# Pairing a minibinder with an exposed strand

The target, a bacterial Fe/B12 periplasmic-binding domain-containing protein, offers a β-strand flanked by helices that mix hydrophobic and charged residues. A binder must satisfy the strand's backbone hydrogen bonds while fitting side chains to this varied surface. All structures and outcomes here are computed predictions, untested by experiment.

Target: MRIVSLLPSATELLDCLQLGEQLVGVTHECDYPEWVGRLPKVTRTLIPHDASSQQIDALVRERLQTQKALYTLDLPTLEQLRPDWIVTQALCDVCAVAEAEVTAAACSLPGQPSVINLEPMSLADVLATLRLIGERVGIVERAEAVIAGLQARIDAVARRSAAITNRPRGVILEWIDPPFCCGHWSPELMDLAGGIEVIGVAGQPSRTITPEMIAEAKPEFVLIACCGFSLERTRQDLSILRNYPGFADWPATQSGRIYLTDGNAFFSRPGPRLVDSLELLAHALHPDIHPLPANVPAAIRLDG

Starting binder: RYRSIHFYEIDLETLRELVAEFPSLIRPLGEGRPRGGYYSFSYPVGEIQYILIVRMSREEYEEIVRILEAH

The two are predicted to dock like this:
């Protein structure tokens, strides 16, 4: 059985199901587990090299310079890998449209690989995704064991949180300039971890907000988890955050409860590491109630 | 056969410019997601297929399709 993964979260789901030996190709953005970096890449960033009709191609590139490049799909590599399964996920409307066109292209490949399209919007959907993959590829018992392990970790956090009487007013920011509130699964994580998400709405997309809206919400806890950014890259934008109107007046600022994490690894991917994200957030919110597991990195305080 | 597929999200004005310049090369692929208002277009150039994803109204999409079908 030969599987191609088209997104980092799909790669992580396949690995956690112990399908790593069946994984024959990934995208240029797949980086976890570390060993997947050695696999053939079926995509690349849209950096310039194209062969073809020179004048038309040049005019197209000129028109597209200011437009949002998503990615390329390398068809000779995909055909050479001869997948039985292509696993992909769609998180946003544009990504969903791009995935639909990948599915149509897959129908024209030799062997006509089957496509599994995953659209998780909640933590429960991520677990259901593991079940779906397990059913489609014939590893149901393994998938249920993996799901049970993840569910036990979620339940442990929820049980510890049930005793919490003072739940901080929390905000998760998915972008700094402009500020974006959280969405999808992240408000659910805040609730399970023992906080109250005061801006983001579960099951809805993240959205642009204003610094004034954040200040008005009077957050007692803030997590910065910039979509697609490592912790190092996030640090480069912190001066913008500190210059928000009202920043000094946030209860979170005055109490030193502003935290950073790797948004790319922990808050942008609807994969099995969302349970790590829950444990990371829970520990940051209530360190005397929620332990931090040995393999989960701590959120970093902005000023500490 | 295409060597690669290039995916872009573009604005409507850029699409109109491409349609005006290259109407015989662009094919509408339809509505990608009903609730999103996104439509997709194929634009093959040599061994590259460009997939252009555009946020637009259904009326705007039908106008573009009529232009493309005239060519």

The binder's first strand pairs with target K68 through L75, while its first helix lies against target R63 and Q67. Each variant mutates the template, the best binder so far.

## 1. R3K, E9P and E21M

With R3K, E9P and E21M, predicted affinity falls, and no reliable pose emerges. In the template, binder R3 and E9 form backbone hydrogen bonds with target L75 and K68, and binder E21 forms a salt bridge with target R63. Proline lacks an amide hydrogen and may disrupt strand pairing, while methionine cannot form the salt bridge, but their effects are not separated.

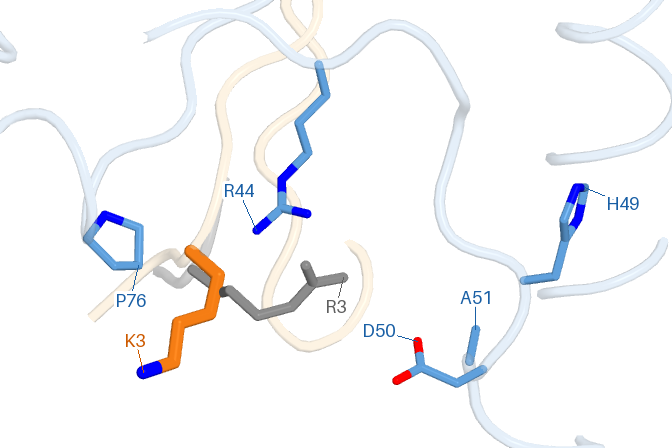
R3K near target R44, H49, D50 and P76, with the old side chain gray, the new one orange and target residues blue. Only one of the repeated predictions is pictured each time, with dashes for its possible hydrogen bonds; some don't hold up in repeat predictions, and the text doesn't count them.

## 2. S4L

In the S4L variant, predicted recognition of the target is better. The serine, on the binder's first strand, only grazes the target, whereas leucine rests against target R44, I47, T72 and D74. The larger side chain probably fills unused space, using the nonpolar parts of even charged neighbors. This variant becomes the template.

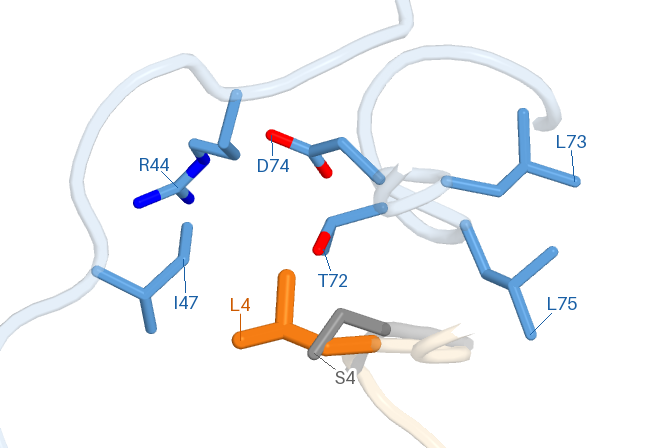
S4L with target R44, I47, T72 and D74.

## 3. E9L

The outcome of E9L is no real change in predicted binding. This binder strand position trades side-chain contact with target V94 for K68 and L70, but keeps its backbone hydrogen bond to K68, which may matter more. The template keeps E9.

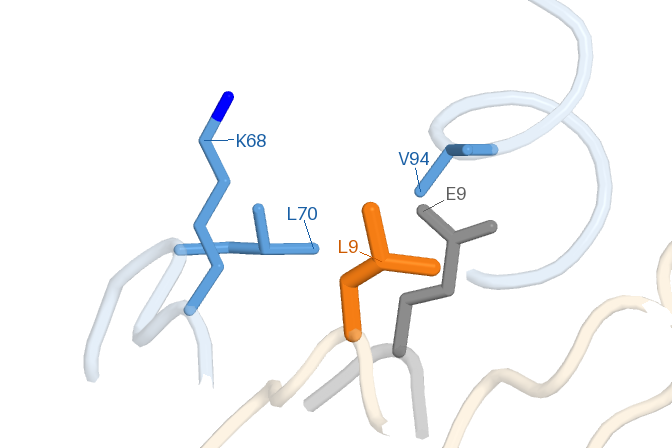
E9L with target K68, L70 and V94.

## 4. H6T, E31S and P34A

The modelled interaction between the target and the H6T/E31S/P34A variant benefits. Like the histidine, binder T6 touches target I47 and hydrogen-bonds to target T72. Binder loop positions 31 and 34 make no lasting contact before or after, although nearby R35 takes over from R33 against target A96. Threonine favors strands, but the contacts do not explain the gain or single out a mutation. All three enter the template.

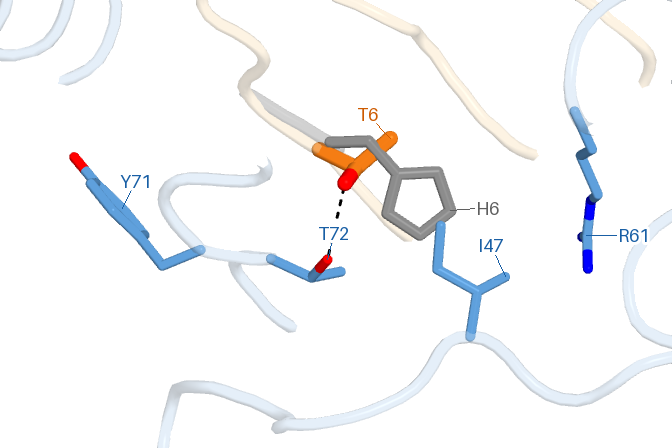
H6T with target I47, R61, Y71 and T72.

## 5. L4A, E9L and L18H

Together, L4A, E9L and L18H are predicted to destabilize the complex. Binder position 4 gives up target R44, T72 and D74 for P48, and position 9 loses its backbone bond to target K68. On the binder helix, H18 keeps contact with target R63 and adds L64. Shrinking L4 is a plausible cause, given the benefit of S4L, but it is not isolated. The template stands.

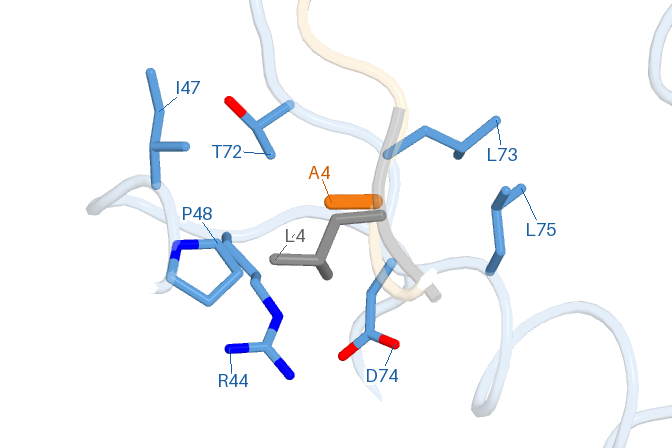
L4A with target R44, P48, T72 and D74.

## 6. E9L

With E9L alone on the current template, predicted affinity stays where it was. Leucine preserves the backbone bond to target K68 and the contact with V94, and adds L70. The extra hydrophobic contact brings no evident benefit, and E9 remains.

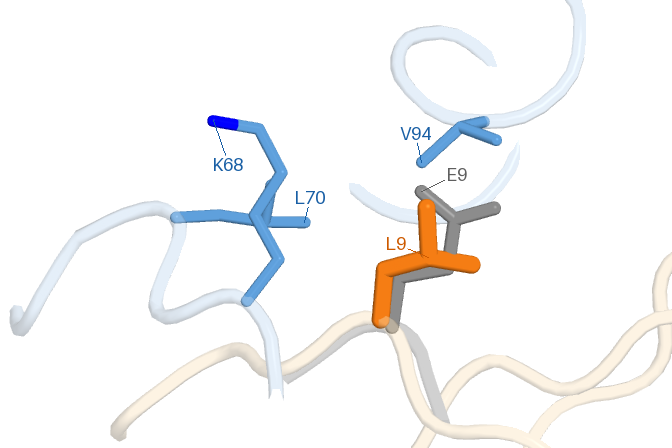
E9L beside target K68, L70 and V94.

## 7. Y50K

In the Y50K variant, computed recognition is poorer. The tyrosine, on the binder's third strand, hydrogen-bonds to target D57 and lies against L64. Lysine forms a salt bridge with D57 but leaves L64, and binder T6 loses its packing against target I47 and T72. An exposed ion pair seems a poor substitute for the ring's nonpolar surface. Y50 stays.

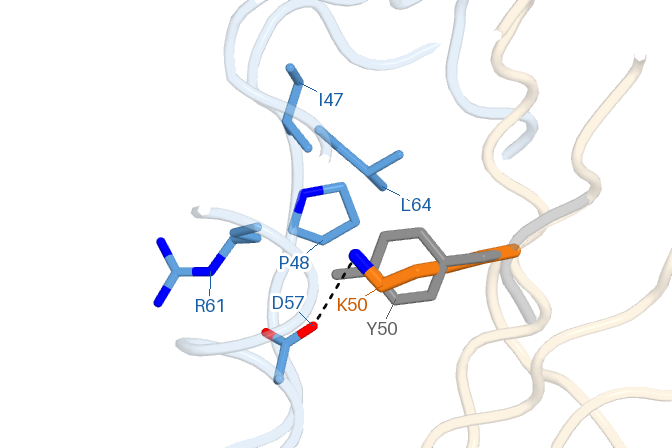
Y50K with target D57, R61 and L64.

## 8. T6L

The outcome of T6L is a loss of predicted binding. Leucine still touches target I47 and T72 but cannot hydrogen-bond to T72, as both threonine and histidine do. That polar contact, or threonine's compact shape, probably suits this strand position better. The template keeps T6.

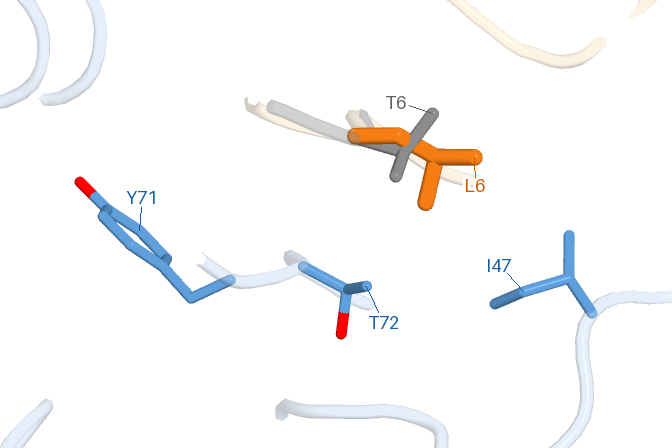
T6L with target I47, Y71 and T72.

## 9. T14S, V45S and G46T

The predicted interaction between the target and the T14S/V45S/G46T variant suffers. On the binder helix, T14 touches target R63 and hydrogen-bonds to Q67, whereas serine only brushes Q67. On the binder's second strand, position 45 swaps packing against target D57 for a hydrogen bond, while loop position 46 remains at the fringe of target Q54. Either serine may cost useful contact, and none of the mutations is retained.

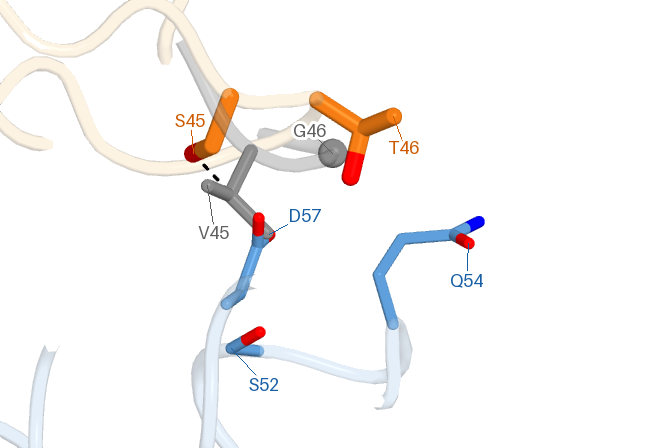
V45S and G46T with target S52, Q54 and D57.

## 10. T6Q, F7M and S40R

T6Q, F7M and S40R together destabilize the modelled complex greatly. Binder Q6 lacks the hydrogen bond to target T72. M7 preserves strand pairing and most of the phenylalanine's contacts but no longer reaches target V102. On the binder's second strand, R40 reaches target V97 and forms a salt bridge with E101, where serine had little contact. The losses on the first strand may outweigh this addition, though no mutation can be blamed alone. The template is unchanged.

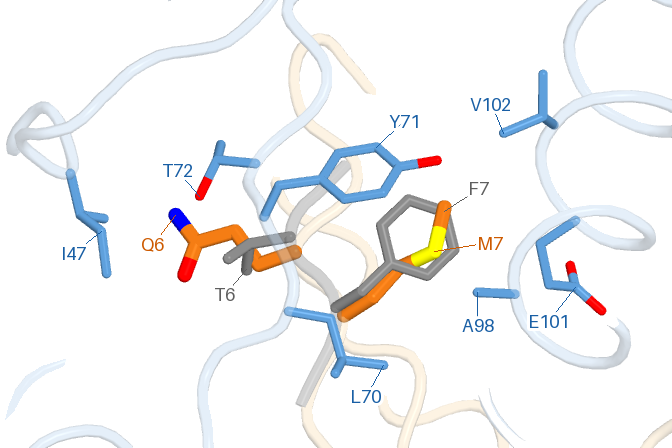
F7M and T6Q with target I47, Y71, T72, A98 and V102.

## 11. F7D

With F7D, predicted affinity falls sharply, and the binder has no dependable pose. Binder F7 pairs its backbone with target L70 and Y71 and packs against them and helix residues A98, E101 and V102. Aspartate would remove the ring and put a negative charge in largely hydrophobic surroundings near target E101, which likely explains the loss. F7 stays.

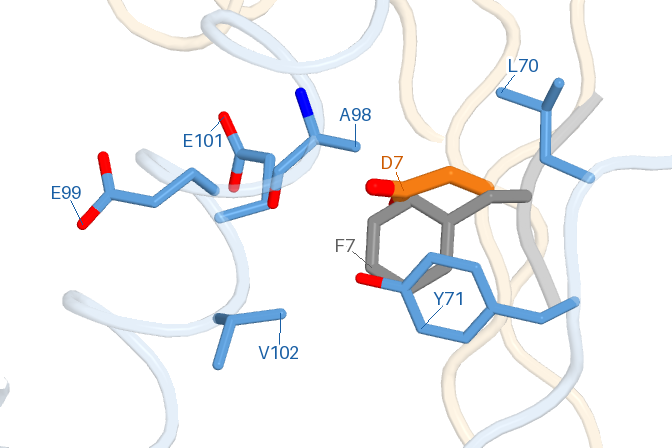
F7D laid onto the template's pose, with target L70, Y71, A98, E101 and V102.

## 12. Y38R

In the Y38R variant, predicted recognition is intact. The tyrosine, on the binder's second strand, rests on target D93 and V94. Arginine keeps the V94 contact and forms a salt bridge with D93, apparently an even exchange. The template retains Y38.

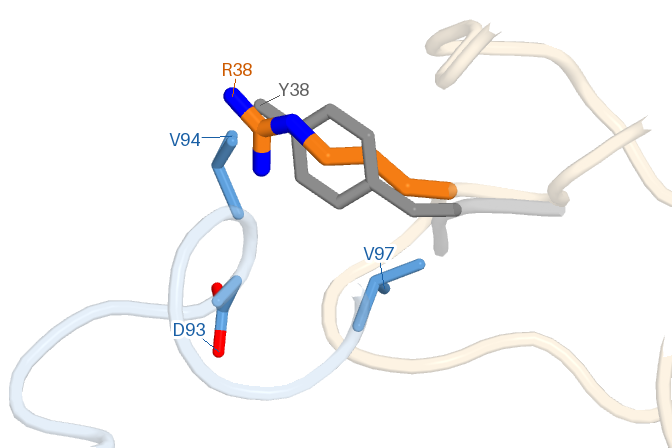
Y38R with target D93, V94 and V97.

## 13. Y43L

The outcome of Y43L is a gain in predicted binding. Both side chains reach from the binder's second strand to target V60. Leucine may fit this hydrophobic helix face better, but the contacts offer no clear explanation. Binder Y50 even loses its hydrogen bond to target D57, suggesting that this bond is dispensable. The variant becomes the template.

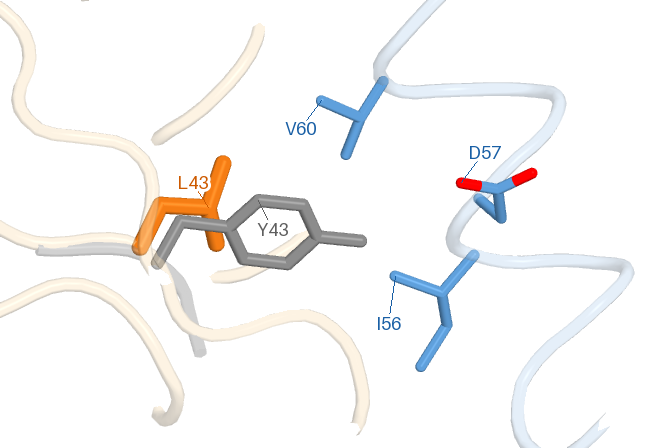
Y43L with target I56, D57 and V60.

## 14. E9A

The modelled interaction between the target and the E9A variant is essentially unaffected. Alanine gives up contact with target L70 and V94 but holds the backbone bond to K68, again suggesting that the main chain matters most here. E9 is kept.

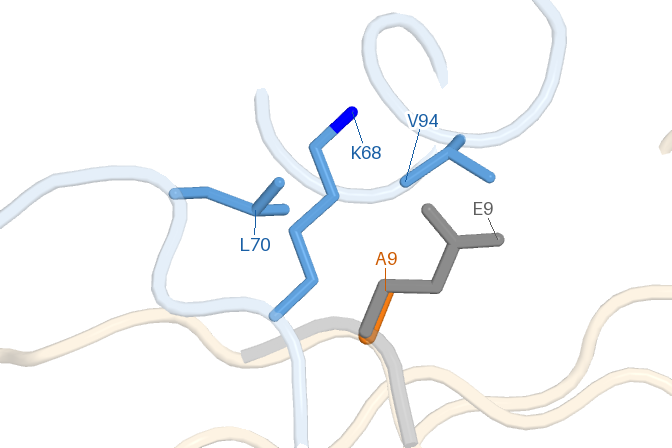
E9A with target K68, L70 and V94.

## What the target wants

The best design is variant 13, carrying S4L, H6T, E31S, P34A and Y43L. It is predicted to bind far better than the starting design, with a confidently modelled interface.

Final binder: RYRLITFYEIDLETLRELVAEFPSLIRPLGSGRARGGYYSFSLPVGEIQYILIVRMSREEYEEIVRILEAH

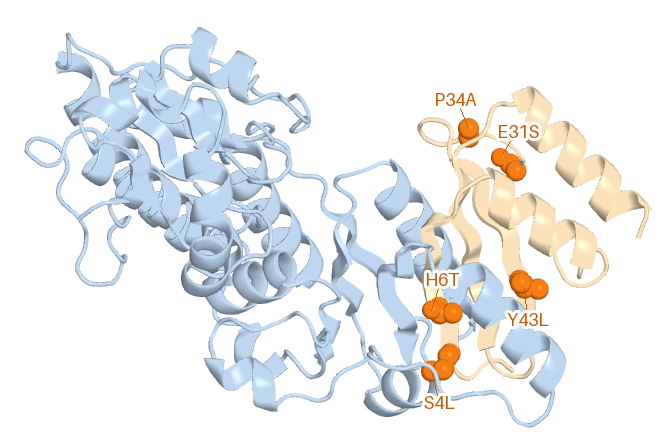
The final complex, with the target pale blue, the binder pale orange and side chains that differ from the start as orange spheres.

The predictions favor an unbroken binder strand paired with target K68 through L75. Along it, they favor leucine at position 4, a hydrogen-bonding threonine at 6 facing target T72, and phenylalanine at 7 between the target's strand and helix. Against the target helix bearing V60 and L64, they favor leucine at binder position 43 and tyrosine at 50. Binder T14 and V45 are worth keeping, on less direct evidence.

Binder position 9 accepts glutamate, leucine or alanine, although proline is suspect, and position 38 accepts tyrosine or arginine. The predictions argue against aspartate at 7, leucine at 6 and lysine at 50, and against assuming that a new salt bridge will repay lost packing.